Binding along the strands of the nitrogen regulatory protein P-II from Alphaproteobacteria posed a mixed chemical problem. The site combined a glycine-rich strand, which offered backbone hydrogen bonds but few side chains to grip, with hydrophobic patches and an acidic loop.

Target sequence: MITTFRRQKIEILVDAPLVRRVAAAAAGVGIVHYTLVPTLGGVGARGAWSDDQVTGAEAKVLFVAVTGEEKAEALATALAPLLDSHGLMLMIGPVEVVRGEKF

Starting sequence of the 74-residue minibinder: SEIVLNLRGLSPEEKKEAFYEAKEIFEERVKEIDPEGKDVEVFYTPYGAYAAYKASDGTTRLIGIPFKNPEFLN

Predicted structure:
């Protein structure tokens, strides 16, 4: 039997130039372990983008972290100014993890 | 029809078509989950095809179809 723990998964779809700002806000609330997942392409509010094109809509990156509820709320608060800009989509939901002491 | 799960070998134009077709399909899926759901944006990662949408409660939600074999991504 594997014991799991409930945490919060944070997924942020963000324009590539804003990734450093997201990472800085995360560090500011104590979230220092995250994964940046490249997107291969998609369609957003400003049109389509693809990782194999030089021009077009802004390329996007998916920022992924798993953390406790307090830090997740703090990050959402810190990123609130960006939520209306269409450069950032913030998704937070419950996740079950193995070895909960790491999150 | 179905969401294209293998982008390997597609031209840039064919990928763009696949992305817009995925958006239409995810829009229908979102309406099934939340009739007030809106603002669907779709994206592909090496791990699957995903849609983010604005739910009726004002939150942004993520749904997706994970790829069974990641080699289909590139």
């Amino acid at each position: 039997m594997i014991t799991t723990f409930r945490r919060q998964k944070i997924e942020i779809l963000v324009d590539a130039p804003l990734v450093r700002r997201v990472a800085a806000a995360a560090a500011g609330v104590g979230i220092v372990h995250y994964t940046l997942v490249p997107t291969l392409g998609g369609v957003g509010a400003r049109g389509a983008w693809s990782d194999d094109q030089v021009t077009g809509a802004e390329a996007k990156v998916l920022f992924v972290a798993v953390t406790g509820e307090e830090k997740a709320e703090a990050l959402a608060t810190a990123l609130a100014p960006l939520l209306d800009s269409h450069g950032l989509m913030l998704m937070i939901g419950p996740v079950e993890v193995v070895r909960g002491e790491k999150f | 029809s179905e969401i294209v799960l293998n982008l390997r070998g597609l031209s840039p134009e064919e990928k763009k078509e696949a992305f817009y077709e995925a958006k239409e399909i995810f829009e229908e899926r979102v309406k099934e989950i939340d009739p007030e759901g809106k603002d669907v944006e779709v994206f592909y990662t090496p791990y699957g095809a995903y849609a983010a949408y604005k739910a009726s409660d004002g939150t942004t939600r993520l749904i997706g179809i994970p790829f069974k074999n990641p080699e289909f991504l590139n």

All structures and changes in binding described here were computed, and none was measured.

At the start, the binder's first strand paired with the target backbone at Leu40, Gly41 and Val43. Its first helix covered this strand and reached the acidic loop, while its second and third strands met target Met89 and Met91.

The E41M variant was predicted to engage the target about as strongly as the starting design, which was retained. In the binder's first strand, methionine kept the glutamate's contacts with target Gly44 and Met89 and added Trp49, suggesting that the charge was dispensable here.

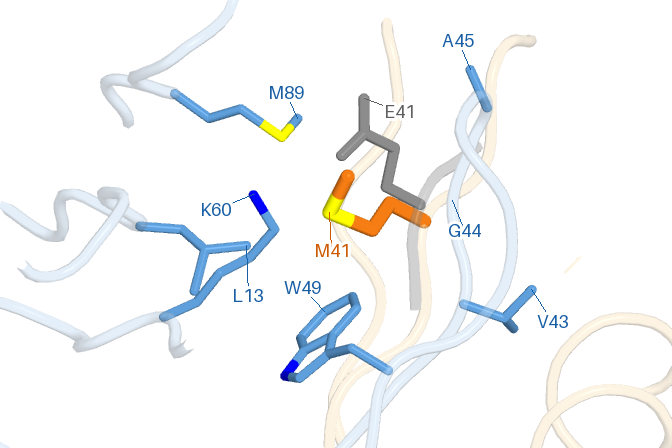
E41M near target Gly44, Trp49 and Met89, with the old side chain in gray, the new one in orange and target residues in blue. These views use one predicted model apiece and draw its polar contacts as dashes; some don't hold up in repeat predictions, and the text doesn't count them.

For T60A, the predicted verdict on binding was favorable, and this became the best design so far. Threonine in the third strand had rested against target Met91, whereas alanine only grazed Met89, Leu90 and Met91. Removing a branched, polar group may have let the hydrophobic surfaces settle together.

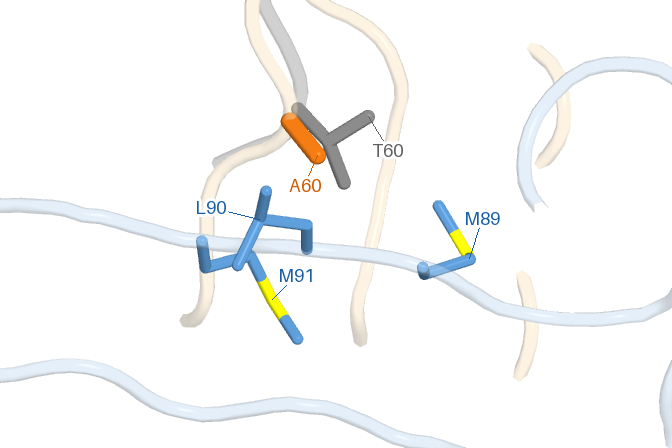
T60A beside target Met89, Leu90 and Met91.

Computed against the best design so far, E41A+T45S+A60S was strongly negative for binding. The shortened first-strand residues 41 and 45 gave up their packing on target Gly44, Met89 and Val37, while serine at 60 put a hydroxyl back beside Met91. Any of these could have contributed.

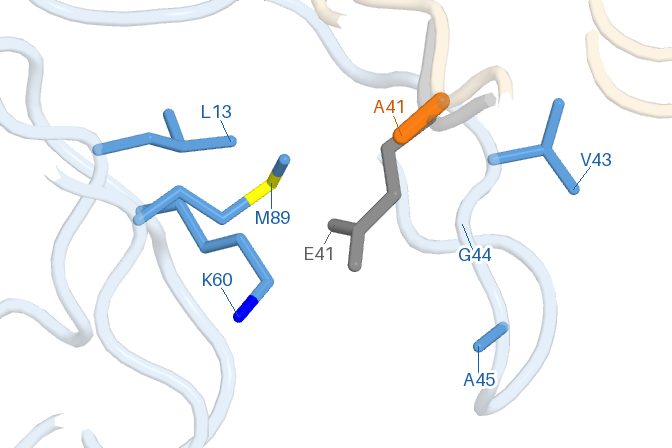
E41A near target Gly44 and Met89.

With K15V+K23A+D39M, predicted binding deteriorated sharply, and no reliable complex emerged. The helix replacements removed the lysines that had formed a salt bridge with target Asp52 and lain against Val43. The binder's loop residue Asp39 had only brushed target Met89.

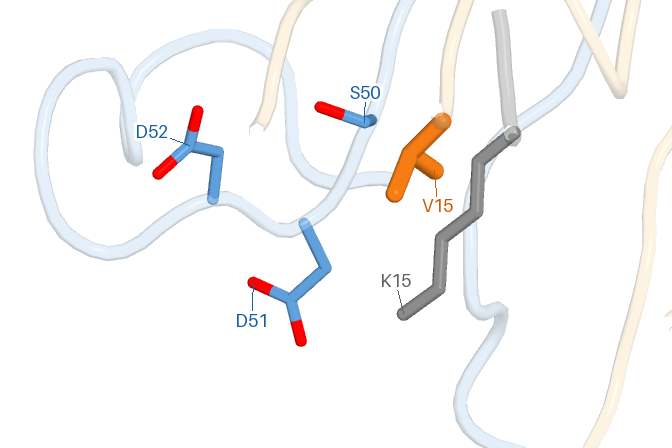
K15V near target Ser50, Asp51 and Asp52.

Against the best design so far, F19M lost on predicted affinity. The helix phenylalanine had covered target Gly41, Gly42 and Ser50, but methionine reached only the glycines. A flat ring probably suited this exposed backbone better than a flexible chain.

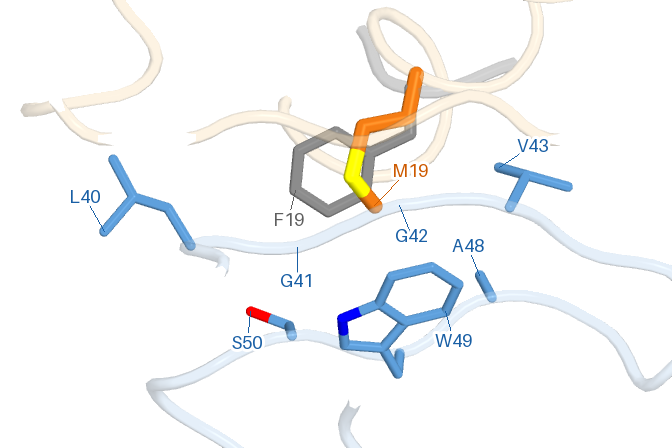
F19M over target Gly41, Gly42 and Ser50.

Modelled binding placed V42A+P46R above the best design so far, and both replacements were carried forward. Alanine in the first strand kept the backbone hydrogen bond to target Val43 but shed the valine's packing. Arginine in the following loop touched target Leu40 less than proline had, and binder Tyr44 now settled against that leucine. The pair may have eased the strand's fit, although their effects could not be separated.

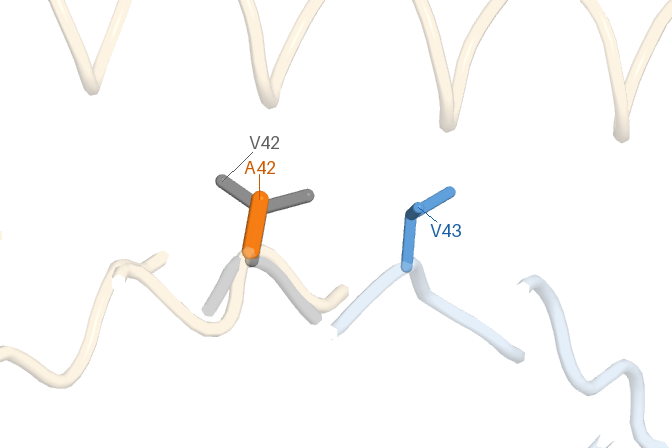
V42A opposite target Val43.

The R61F variant was expected to engage the target far less strongly than the best design so far. Both side chains at this third-strand position merely skimmed target Met91. Elsewhere, binder Glu41 moved from target Met89 toward Trp49 and Lys60, and binder Tyr44 lost its packing on Leu40, suggesting an indirect disturbance.

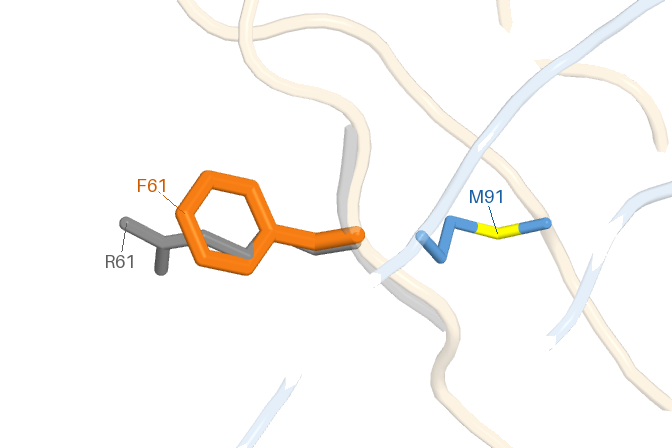
R61F near target Met91.

The computed verdict on K16L+K23Y+K54R was favorable, and all three replacements were kept. In the helix, residue 16 exchanged target Ala48 for Thr55, and tyrosine at 23 offered Val43 a broad ring in place of a lysine chain. Second-strand residue 54 remained marginal to target Met89. Binder Lys15 also gained a salt bridge with target Asp51, so both packing and charge pairing may have helped.

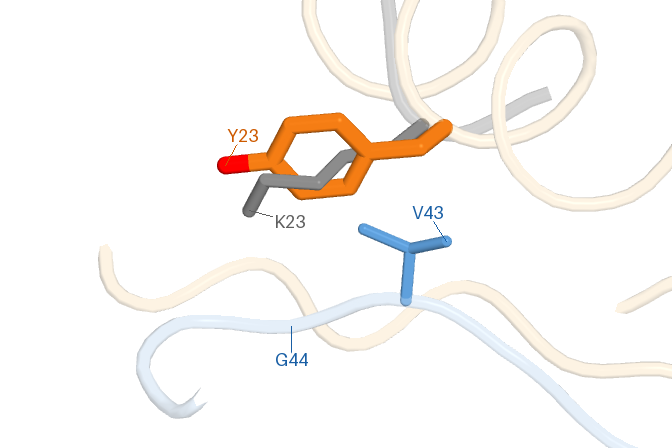
K23Y beside target Val43 and Gly44.

Relative to this new best design, the prediction for L16I+Y44F+R54Q was strongly negative. Isoleucine at 16 touched both target Ala48 and Thr55, and residue 54 stayed peripheral. Phenylalanine at 44 preserved the strand's backbone hydrogen bonds but lost its packing on target Leu40, and binder Phe19 slipped off Gly42. Looser coverage of the target strand was a possible cause.

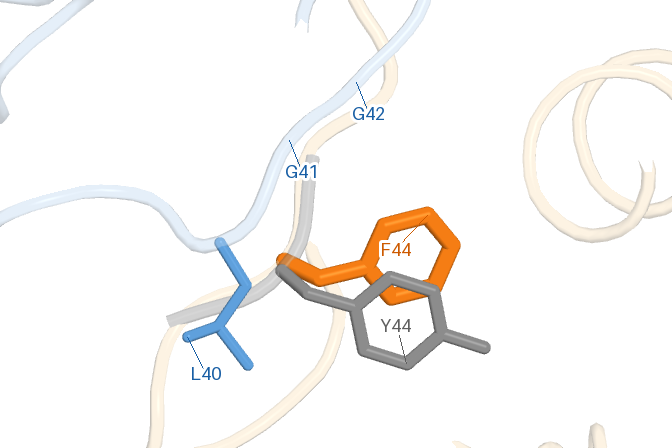
Y44F alongside target Leu40, Gly41 and Gly42.

Modelled binding fell steeply with E13L+E41Y+R54I. Binder Glu41 had by then acquired a contact with target Leu13 and a hydrogen bond to the Ala45 backbone, and tyrosine lost both while reaching Trp49. Isoleucine at 54 lay against target Met89, which binder Ala52 no longer did, while helix residue 13 stayed at the fringe. The added hydrophobic groups seemed not to compensate for the contacts lost.

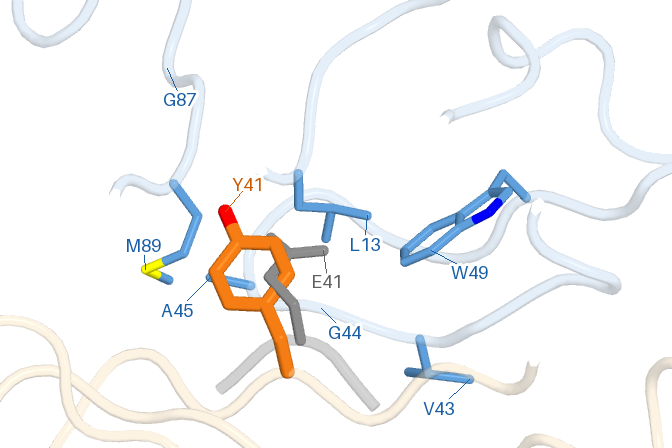
E41Y near target Leu13, Ala45, Trp49 and Met89.

Y53K lost heavily to the best design so far on predicted affinity and yielded no dependable binding mode. This second-strand tyrosine had scarcely met target Met89, so its contacts did not explain the result. It may have supported the binder's own fold.

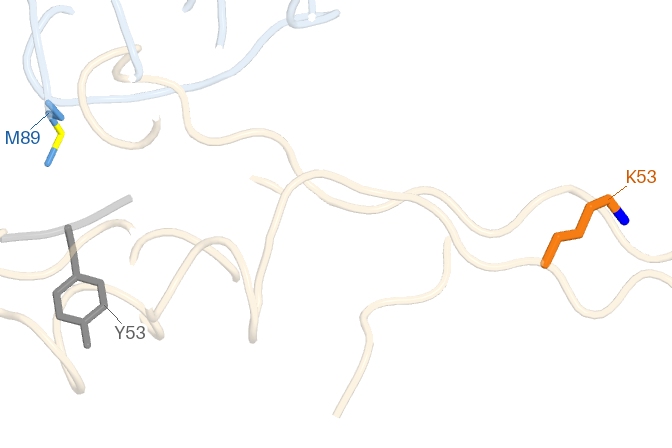
Y53K near target Met89, with the variant laid onto the earlier design's pose.

The calculation put F43V+L62M far below the best design so far. Binder Phe43, in the first strand, had nestled among target Leu13, Thr39, Trp49 and Leu62, and valine no longer reached the last of these. Methionine in the third strand did reach it, keeping target Glu11 and Met91 too, but binder Phe19 and Tyr44 both lost contacts. An underfilled hydrophobic pocket was a plausible explanation.

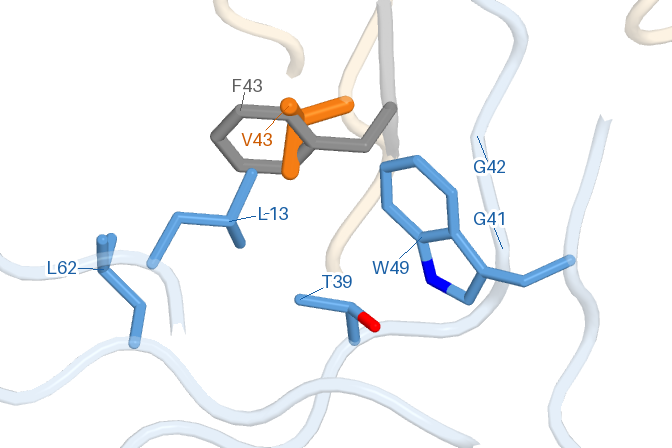
F43V among target Leu13, Thr39, Trp49 and Leu62.

The Y23R variant was predicted to bind less strongly than the best design so far. Arginine maintained the helix's contact with target Val43 and added packing and a hydrogen bond to the Gly44 backbone. These apparently did not repay the loss of a rigid ring beside the valine.

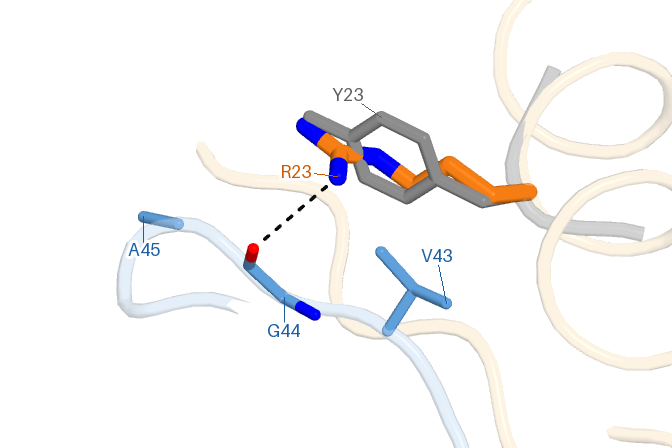
Y23R beside target Val43 and Gly44.

For E13R+F19I+L73F, the computed verdict was very unfavorable, with no credible pose. Helix residue 13 and loop residue 73 had been only tenuously in touch with target Gln53 and Leu40, respectively. Losing the ring at 19 was a likely contributor, given the earlier methionine result.

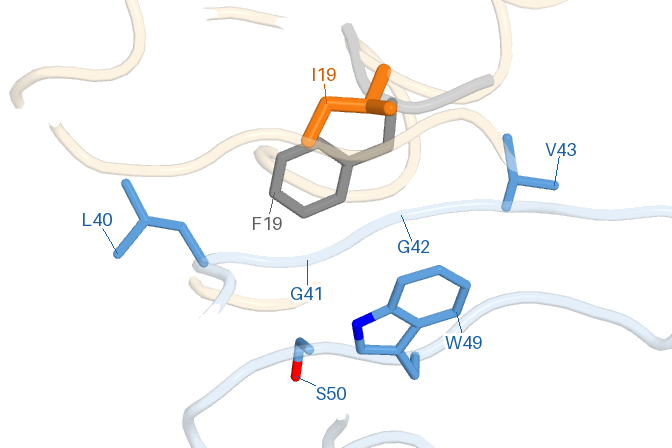
F19I near target Gly41, Gly42 and Ser50.

Compared with the best design so far, Y44W+R46K was strongly negative for predicted binding. Tryptophan retained the backbone hydrogen bonds but shifted from target Leu40 to Gly42, while binder Phe19 lost Gly42 and Ser50. Residue 46 remained at the edge of target Leu40. The larger ring may have crowded the helix off the target strand.

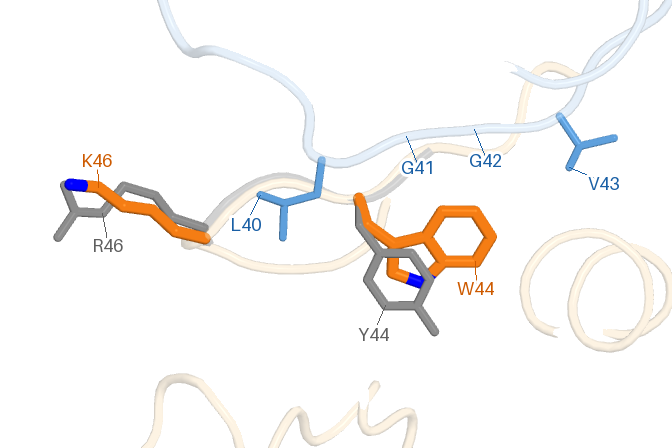
Y44W+R46K alongside target Leu40, Gly41 and Gly42.

With Y47A, predicted binding held roughly steady, and the tyrosine was retained. This loop residue had leaned on target Val37, whereas alanine made no lasting contact, suggesting that the interaction contributed little.

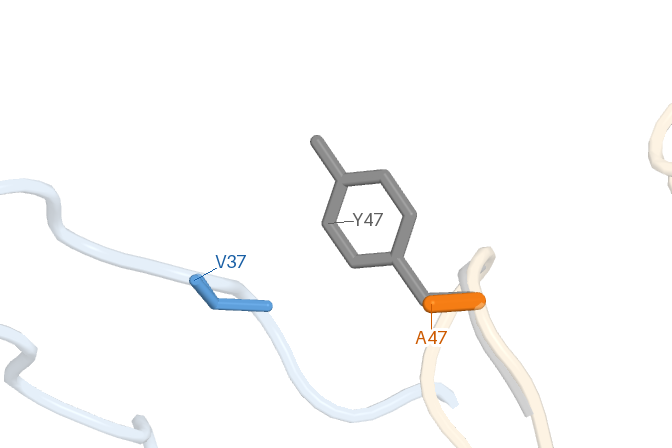
Y47A near target Val37.

Y47F+A52E lost by a wide margin on expected affinity, and its placement was uncertain. Binder Ala52, in the second strand, had sat against target Met89 and Met91, where a carboxylate would be poorly accommodated. Since position 47 had tolerated losing its whole ring, the glutamate was the likelier cause.

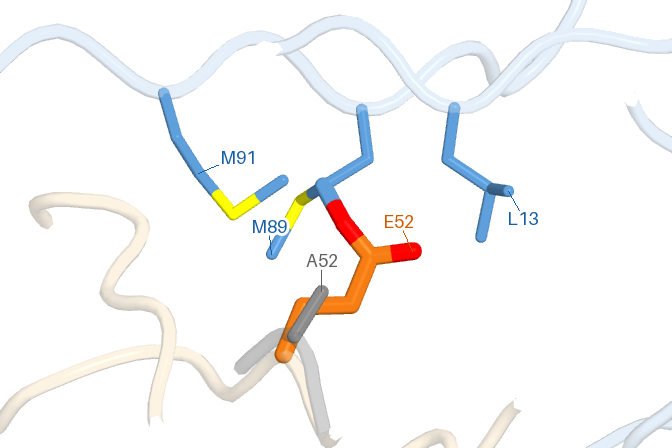
A52E facing target Leu13, Met89 and Met91.

Modelling placed A42M+F43L+R54E far below the best design so far, without a trustworthy complex. The replacements added bulk where the binder's strand paired with target Val43, removed the ring beside Trp49 and reversed a charge near Met89. Their individual effects were unresolved.

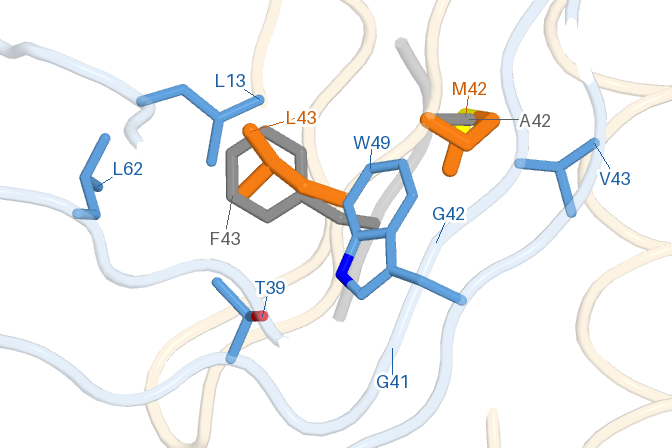
F43L and A42M near target Leu13, Val43, Trp49 and Leu62.

The F43K+Y44I variant was predicted to engage the target far more weakly than the best design so far, and no convincing arrangement was found. Lysine put a charge at the position that had filled the hydrophobic pocket, and isoleucine removed the ring that had rested on target Leu40. Either could have undermined the strand pairing.

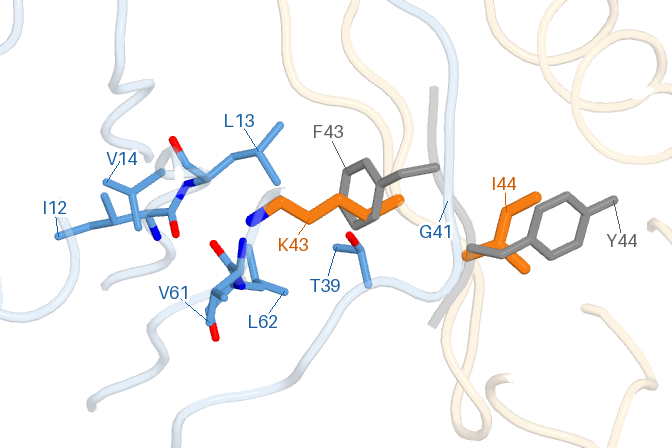
F43K+Y44I near target Leu13, Thr39, Gly41 and Leu62, with the variant laid onto the earlier design's pose.

The best design overall carried K16L+K23Y+V42A+P46R+K54R+T60A. It was predicted to bind far better than the start, with a confidently modelled interface.

Final sequence: SEIVLNLRGLSPEEKLEAFYEAYEIFEERVKEIDPEGKDVEAFYTRYGAYAAYRASDGTARLIGIPFKNPEFLN

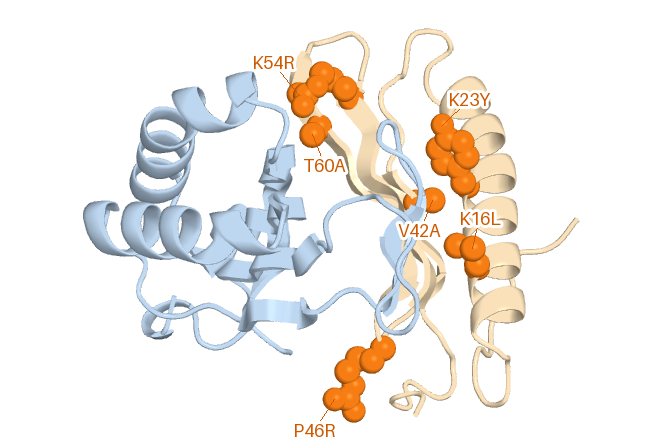
The final complex, with the target in pale blue, the binder in pale orange and the side chains that differ from the start as orange spheres.

Taken together, the predictions favored a binder strand paired through residues 42 and 44 with target Leu40, Gly41 and Val43, and surrounded by aromatic side chains. Single replacements supported Phe19 over the target's glycines and Tyr23 against Val43. Evidence for Phe43 in the Leu13 and Trp49 pocket, Tyr44 on Leu40, alanine at 42 and Lys15 at the acidic loop came only from combined replacements. Facing the target's methionines, small nonpolar residues were favored at binder position 60 and probably at 52. Positions 41 and 47 each tolerated a substantial change. The predictions argued against shrinking the central rings, enlarging the one at 44, placing charges against hydrophobic patches, or treating binder Tyr53 and Arg61 as free to change because they made so little contact.